Design review: a minibinder for a Corynebacterium peptidase M23 domain-containing protein

Target sequence: MRKIWLLFIPFLLAWVDPTTGASYATSVLRPYDPPEHNWLPGHRGVDLRLSVGDEVLAAGDGTVAFAGVVAGTPTVSIQHGGIRTTYQPVHAWVKQGDQVGEGEVIGKLGHSFDGYPGLHWGARTGEDNYINPLSLLAPTIRLKPVDVPG

Starting binder, 93 residues: NHSSAEEAELNKILTFEFRYQMDVEPVRKLLRKHGIKARIRIDGKDRILIVKASKRQLMKFLYEIQDEPLDQENASILADVLDAFGVPYEVEV

Computed backbone of the complex, before any changes:
């Protein structure tokens, strides 16, 4: 066995922005700002720009862990091995137990009653171990000019 | 050669506001470092980035910062600015 085959295991680490399918965040409206304790205020995910009725994508390969309403908010959760992601407000096109692929449409963005558009995207490891979902994406990017054909 | 109308559009000074609930000071500083007028208005928890420039100025800005590695939050704010001014760009990861 040649060792070159080990270079092709990166698919287990592939994640996308659930609003665009890109490997980088496209429009972050509100950052991850976790509370020191679970009863304190904070932001346990990020808010990404997306319009009501636009498609929401699974951020990675996984199994739908929940699709329904949580405290009045339409919600989808997906289990990706040791990581669970959450998408709100999302009117689900998927059901609990469905297998989904990275970038697969899981529903449409629902209405926000506070008047701000956007997708709340969360990630956690275990029951109460939240992580910054942006940490799943490419860590740095560069913005390059586009050459104009002469 | 650009037409006279195309040159006027490139040089037109526009002002856009971008509302966030995050620190936008690093982006304001980067814009100012490269000659782009930018300020922040605070509205409670919101930070409103206000950018006054022409499309041509933002095209020059993009050329100047093309090799700068950016974190995801700052890159997303700069992309919003470039989008508003209609400046095309590619993302390198």
């Amino acid at each position: 066995m040649r060792k070159i085959w080990l270079l092709f295991i990166p698919f287990l680490l592939a994640w996308v922005d659930p609003t665009t399918g890109a490997s980088y965040a496209t429009s972050v409206l509100r950052p991850y700002d976790p509370p020191e304790h679970n009863w304190l205020p904070g932001h346990r995910g990020v808010d990404l720009r997306l319009s009501v009725g636009d498609e929401v994508l699974a951020a990675g390969d996984g199994t739908v862990a929940f699709a329904g309403v949580v405290a009045g908010t339409p919600t989808v959760s997906i289990q990706h091995g040791g990581i669970r992601t959450t998408y709100q407000p999302v009117h689900a096109w998927v059901k609990q137990g469905d297998q989904v692929g990275e970038g697969e449409v899981i529903g449409k963005l629902g209405h926000s009653f506070d008047g701000y558009p956007g997708l709340h995207w969360g990630a956690r490891t275990g029951e109460d171990n939240y992580i910054n979902p942006l940490s799943l994406l490419a860590p740095t990017i560069r913005l390059k000019p586009v050459d104009v054909p002469g | 050669n650009h037409s006279s109308a195309e040159e006027a559009e490139l040089n037109k000074i526009l002002t856009f506001e971008f509302r966030y609930q995050m620190d936008v000071e690093p982006v304001r500083k980067l814009l100012r470092k490269h000659g782009i007028k930018a300020r922040i208005r605070i509205d409670g928890k919101d930070r409103i980035l206000i950018v006054k420039a022409s499309k041509r100025q933002l095209m020059k800005f993009l050329y100047e910062i093309q090799d700068e590695p950016l974190d995801q939050e700052n890159a997303s704010i700069l992309a919003d600015v470039l989008d508003a001014f209609g400046v095309p760009y590619e993302v390198e990861v």

The site consisted mostly of two target segments. Along target residues 138–146, the binder's last strand paired with the backbone of R142 and K144, while its third helix and the following loop lay against I141, L143 and P145. At target residues 24–31, the binder's Q21–M22 loop met V28 through P31, and its fourth helix reached S27, V28 and the nearby R49. All structures and binding outcomes here were estimated by computation, and none was measured.

Candidate 1. D67G+A75L+V93A was predicted to bind far more weakly than the starting design, which remained the current lead. Originally, binder D67 formed a salt bridge with target K144 and a hydrogen bond to R142, A75 rested on target I141, and V93 on target Y24 and A138. The variant could not be placed reliably, so the lost charge, the larger leucine and the smaller terminal residue were all possible causes.

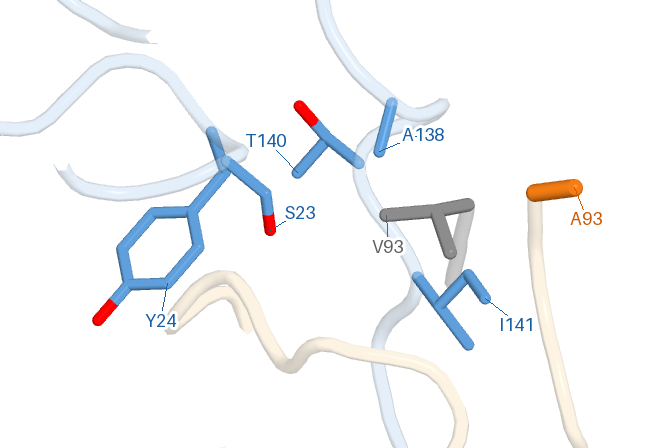
V93A near target Y24, A138 and I141, with the old side chain gray, the new one orange and target residues blue. These views use one predicted model apiece and draw its polar contacts as dashes; the text goes by what most predictions agree on, which may be fewer bonds.

Candidate 2. Q66K+L70F+A79M amounted to a large upgrade in predicted binding and became the current lead. Binder A79, on the fourth helix, had only grazed target L143, whereas methionine reached both L143 and Y24, and neighbouring binder L78 also settled against L143. K66 and F70 kept their backbone-mediated bonds to target K144 and I141, though each gave up some packing. Filling hydrophobic space at position 79 was a plausible explanation, but the three edits were not separated here.

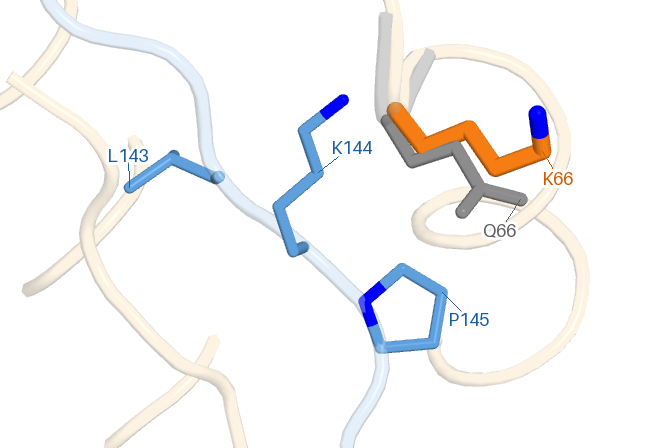
Q66K beside target L143, K144 and P145.

Candidate 3. For L62M+F70H+L78I, the predicted result was rough parity with the current lead, and the edits were dropped. Binder M62 covered target L143, K144 and P145 as leucine had, and I78 still met L143. Binder position 70 held target I141 through a bond between backbones, which histidine could supply as well as phenylalanine.

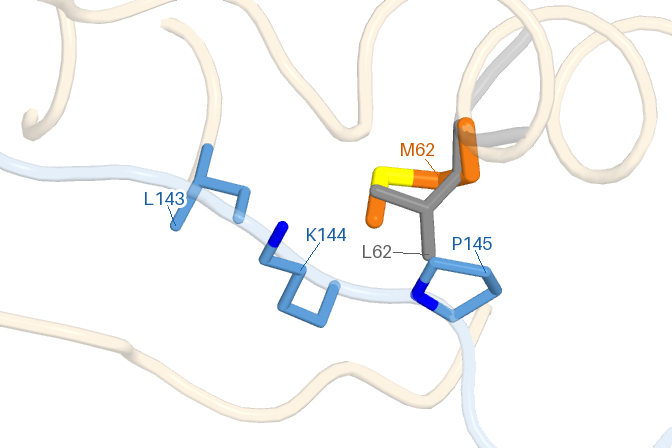
L62M against target L143, K144 and P145.

Candidate 4. With Q21N, predicted binding worsened sharply, and the current lead stood. Binder Q21 had made a backbone hydrogen bond with target L29 while lying against R30 and Y116. Asparagine keeps the amide but is one carbon shorter, and the variant had no dependable bound arrangement. Because this edit stood alone, it suggested that glutamine's reach or its fit in the loop mattered.

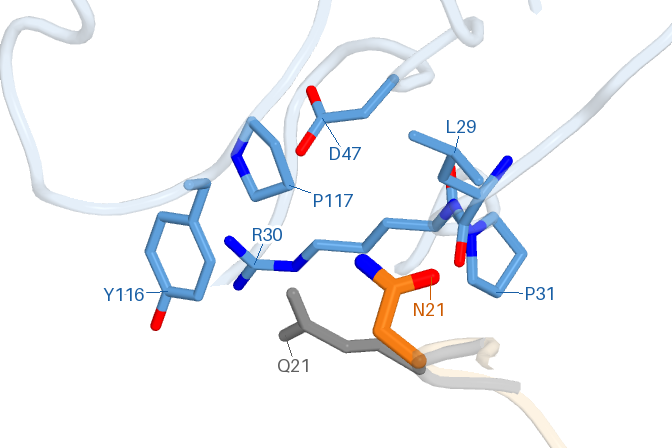
Q21N near target L29, R30 and Y116, with the variant laid onto the earlier pose.

Candidate 5. The R19M+L62F+E92Y variant had far weaker modelled binding than the current lead and was set aside. Binder R19 had been marginal to the interface, L62 had covered target L143 through P145, and E92 had combined strand pairing at target R142 with a salt bridge to K144. Tyrosine removed that charge and phenylalanine added bulk, but without a trustworthy model of the complex neither could be blamed.

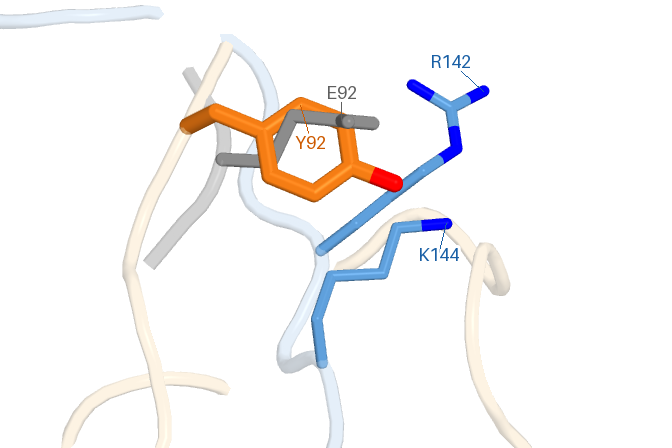
E92Y near target R142 and K144, with the variant laid onto the earlier pose.

Candidate 6. Q21W+L62I+S76Y was a large downgrade to predicted binding and was not kept. Binder I62 preserved leucine's contacts, but W21 and Y76 made no lasting contact, where Q21 had bonded to target L29 and S76 to the backbone of target V28. Binder M22 also left target V28 and P31, and D80 lost target S27. Large aromatics probably did not fit this side of the site, and a new contact between binder P69 and target T140 did not compensate.

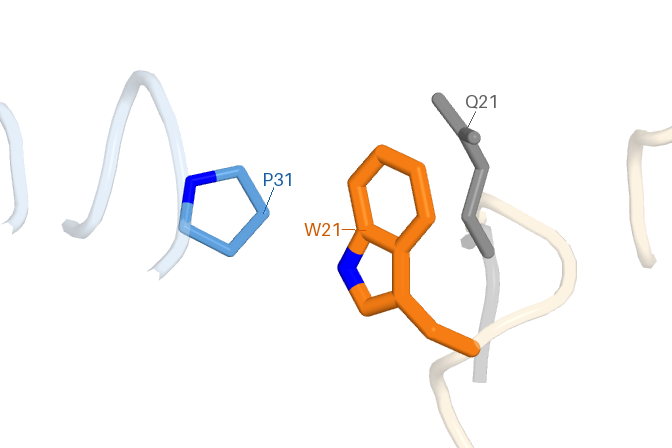
Q21W near target P31, with the old binder laid onto the new pose.

Candidate 7. For E73Y, the computed result was a gain in binding, making it the current lead. On the fourth helix, binder E73 had only skimmed a largely nonpolar patch. Tyrosine lay against target V28, P31 and L134 and hydrogen-bonded to N132 and the backbone of Y32. A ring with a polar tip seemed to suit this greasy surface and its polar rim. Binder Q72 also gained target P139, while S76 lost its bond to target V28.

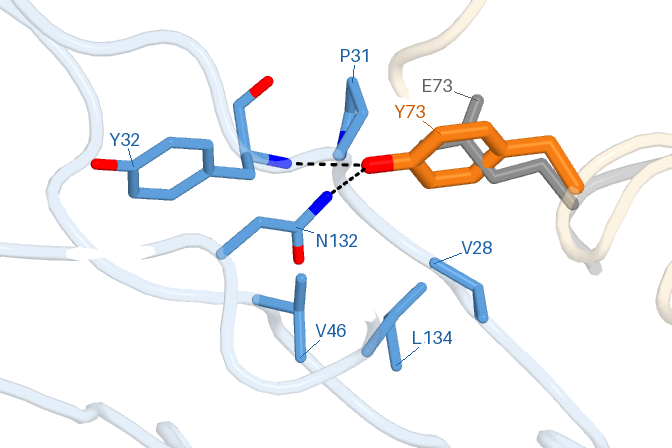
E73Y among target V28, P31, Y32, N132 and L134.

Candidate 8. With E9L, predicted binding held about level, and the edit was not adopted. Position 9, on the binder's first helix, had no steady contact with the target as either residue. The bond from binder S76 to the target V28 backbone returned without evident benefit.

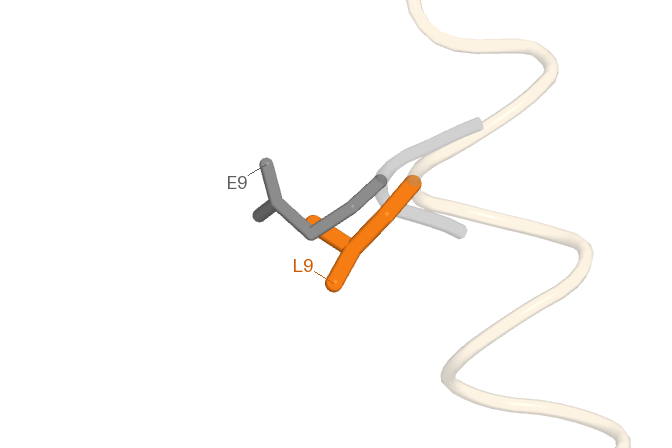
E9L, with no target residue close enough to be drawn.

Candidate 9. The M22I variant was predicted to bind much more weakly than the current lead and was discarded. Binder M22 had spanned target V28 and P31, but isoleucine reached only P31, and binder Q72 lost target P139. Hydrophobicity alone was apparently insufficient in this loop, where a long, flexible chain could go further than a shorter, branched one.

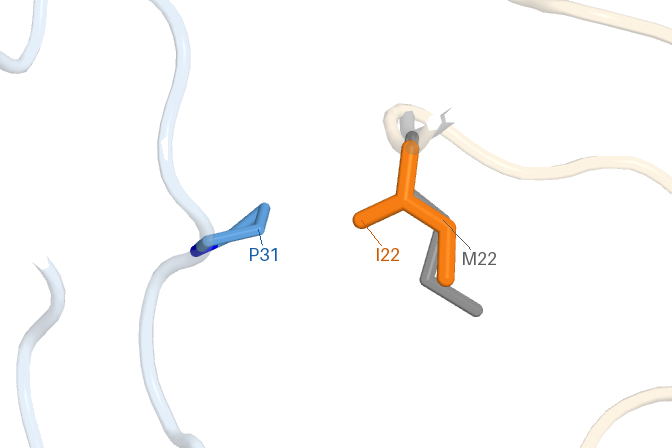
M22I beside target P31, with the old binder laid onto the new pose.

Candidate 10. R19E+M22F+L62M counted as a large downgrade in modelled binding, leaving the current lead in place. Binder E19 lost a faint contact with target L29, F22 held neither V28 nor P31, and Q21 came away from target L29, R30 and Y116. Binder M62 retained target L143 and P145, and Y63 gained a bond to target D147. Since L62M had been tolerated in candidate 3, the two edits in and near the detached loop were likelier causes.

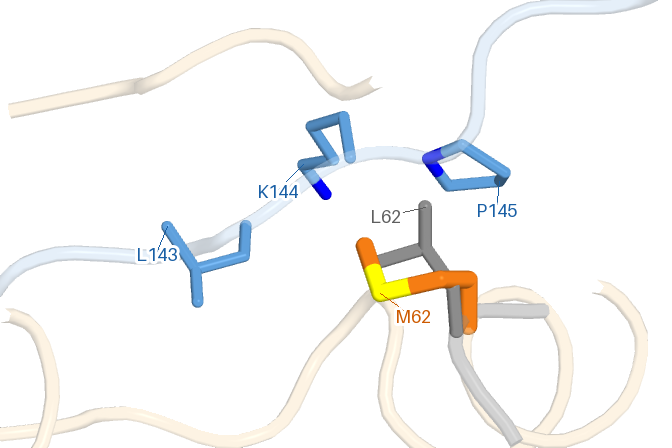
L62M near target L143, K144 and P145, with the old binder laid onto the new pose.

Candidate 11. For Q21N+K66R+D80K, the prediction was a large loss of binding, and nothing was carried forward. The binder shifted: N21 bonded to the backbone of target I9 instead of L29, and M22 left target V28 and P31. Binder R66 kept lysine's contacts, but K80 lost aspartate's hydrogen bond to target S27 and salt bridge with R49. Q21N had been damaging alone, so the charge reversal's share was unclear.

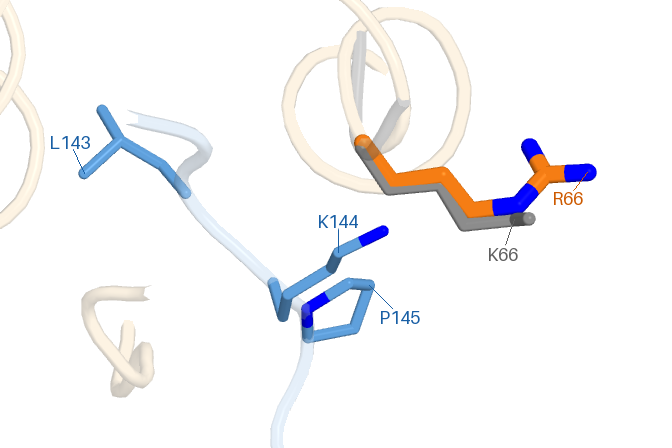
K66R near target L143, K144 and P145, with the old binder laid onto the new pose.

Candidate 12. With N1G+Y63D+P69E, predicted binding improved, and this became the current lead. Binder P69 had sat loosely by target T140 through R142, whereas glutamate lay along R142 and formed a salt bridge. Binder E92 also paired with that arginine, although D67 lost its bond to it. Position 1 stayed off the interface, and D63 gave up most of tyrosine's contact with target P145. Better charge pairing was the likely benefit, though P69E was never tested alone.

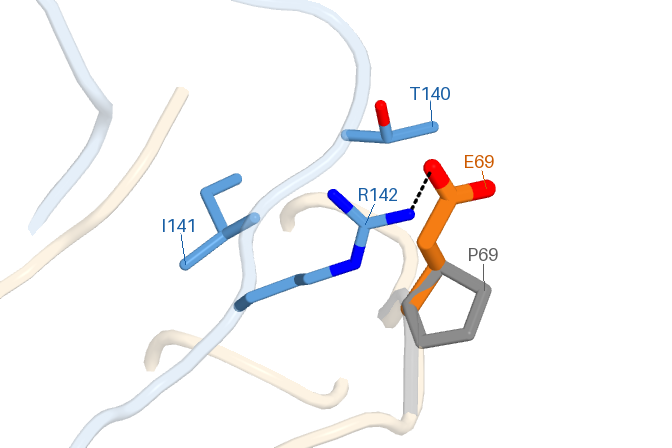
P69E beside target T140, I141 and R142.

Candidate 13. The E68D+Q72I+A75M variant showed far weaker computed binding than the current lead and was dropped. Binder I72 still touched target L134 and P139 but could not replace glutamine's hydrogen bonds to the backbone of L134 and A138. Binder M75 reached target L143 as well as I141, position 68 stayed peripheral, and V93 lost target Y24. The missing polar bonds or crowding at position 75 could have outweighed the added packing.

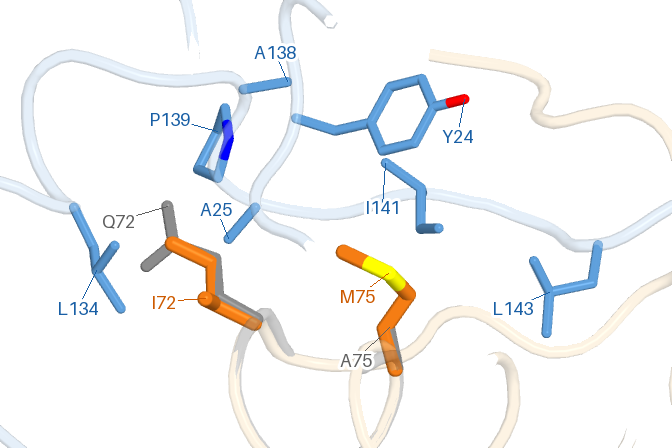
Q72I and A75M near target L134, A138, P139, I141 and L143.

Candidate 14. Y73M+D80R+E92W was roughly neutral for predicted binding, and the current lead stayed. Binder M73 lost tyrosine's hydrogen bonds and most of its packing. R80 lay against target R49, placing like charges together, and W92 kept the strand pairing and contact with target K144 but neither salt bridge. Binder Y20 gained target V28 as S76 lost its packing there. These contacts did not explain why so many losses cost so little.

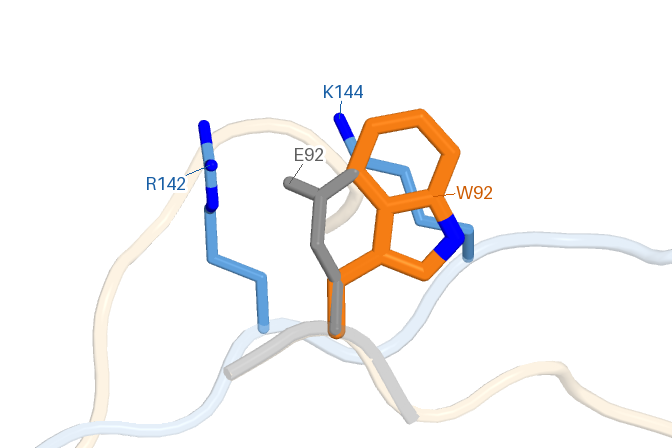
E92W beside target R142 and K144.

Candidate 15. For M79A, the modelled result was a large loss of binding, so methionine stayed. Binder M79 had bridged target Y24 and L143, while alanine merely brushed T26 and L143. Binder Q72 also traded contacts with target L134 and P139 for A25 and I141. This single reversal showed the importance of M79 in the current lead and supported its suspected role in candidate 2.

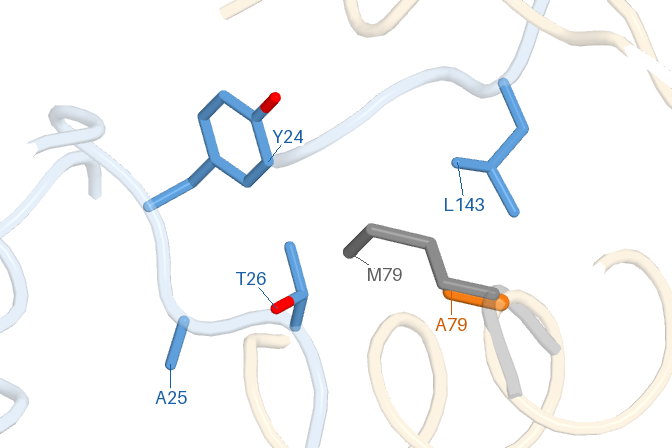
M79A near target Y24, T26 and L143.

Candidate 16. With V91A, predicted binding was essentially unchanged, and valine was retained. Either residue on the binder's last strand touched target Y24, so valine's extra methyl groups appeared to add little.

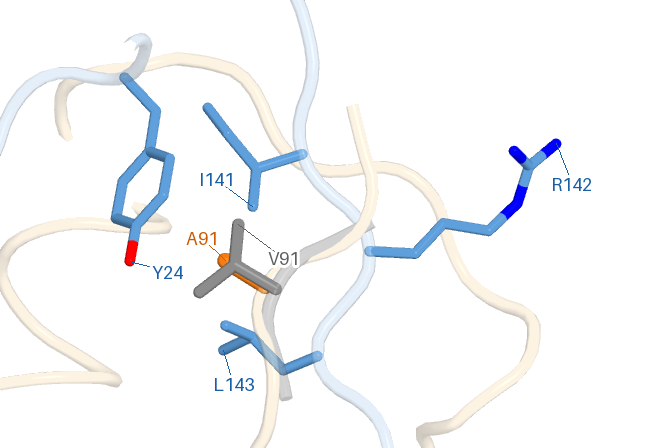
V91A near target Y24, I141 and L143.

Candidate 17. The E68D+F70A+Y73F variant was expected to bind more weakly than the current lead and was not kept. Binder F73 preserved the ring's packing but, lacking a hydroxyl, lost the bonds to target Y32 and N132. Binder A70 kept its backbone bond to target I141, and D68 remained marginal. Binder K66 and D67 lost their bonds to target K144 and V93 left A138, although M79 and V91 gained I141. The hydroxyl was thus only one possible factor.

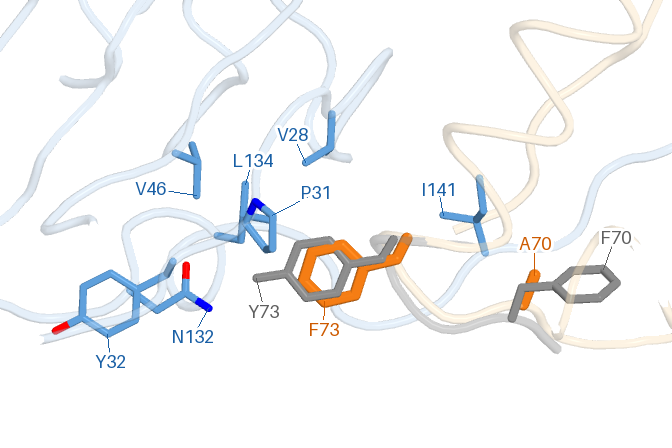
Y73F and F70A near target V28, P31, Y32, N132, L134 and I141.

Candidate 18. L62F+Y73F+M79L was a large downgrade to predicted binding and was also dropped. Binder F62 kept leucine's contacts, while F73 again lacked tyrosine's hydrogen bonds. Binder L79 met target T26 and I141 instead of Y24 and L143, and binder L78 and Y89 also left L143, although D67 gained backbone bonds there and at R142. The disrupted packing around target L143 probably contributed, consistent with the result for M79A.

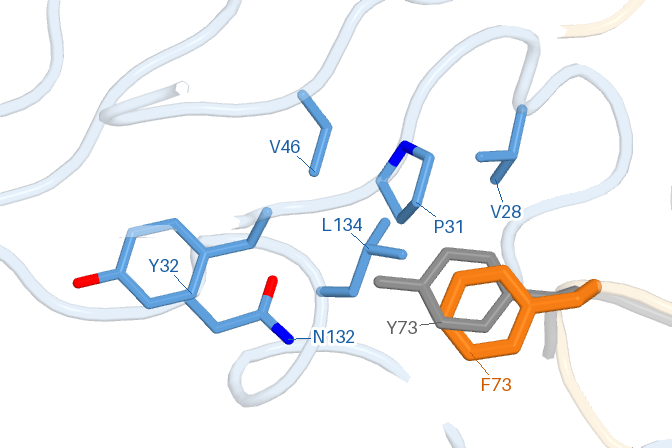
Y73F among target V28, P31, Y32, N132 and L134.

The best design overall was candidate 12, carrying N1G+Y63D+Q66K+P69E+L70F+E73Y+A79M. It had a confidently modelled interface and far better predicted binding than the start.

Final binder: GHSSAEEAELNKILTFEFRYQMDVEPVRKLLRKHGIKARIRIDGKDRILIVKASKRQLMKFLDEIKDEEFDQYNASILMDVLDAFGVPYEVEV

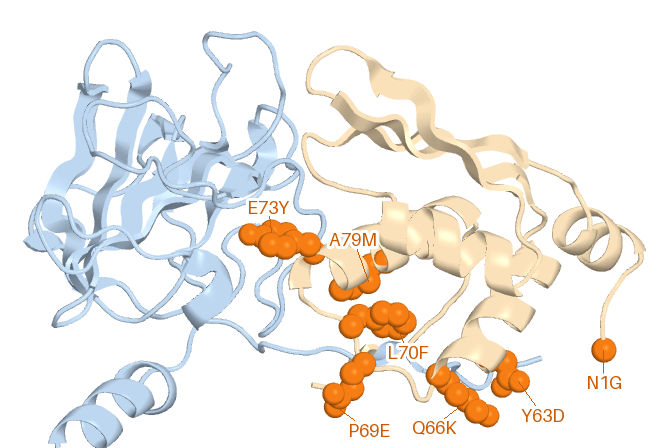
The whole final complex, with the target pale blue, the binder pale orange and side chains that differ from the start as orange spheres.

The predictions favored a binder that held both target segments at once. Single edits gave the firmest evidence: binder position 21 needed glutamine beside target L29 and R30, and positions 22 and 79 needed methionine's long, flexible chain to span target V28 and P31, and Y24 and L143, respectively. Tyrosine was favored over glutamate at 73, offering both packing and hydrogen bonds, although one combination tolerated methionine there.

Combined edits gave softer support for an acid at binder position 69 facing target R142, glutamine at 72 for the target backbone, small residues at 75 and 76, and leucine or methionine at 62. Backbone bonds from binder positions 70, 90 and 92 ran along target I141 through K144, and position 91 tolerated alanine. The salt bridges from binder D80 and E92 were not shown to be essential. The edits the predictions most discouraged were shorter or branched replacements at 21, 22 and 79 and, with less certainty, bulky aromatics at 21, 22, 62 and 76.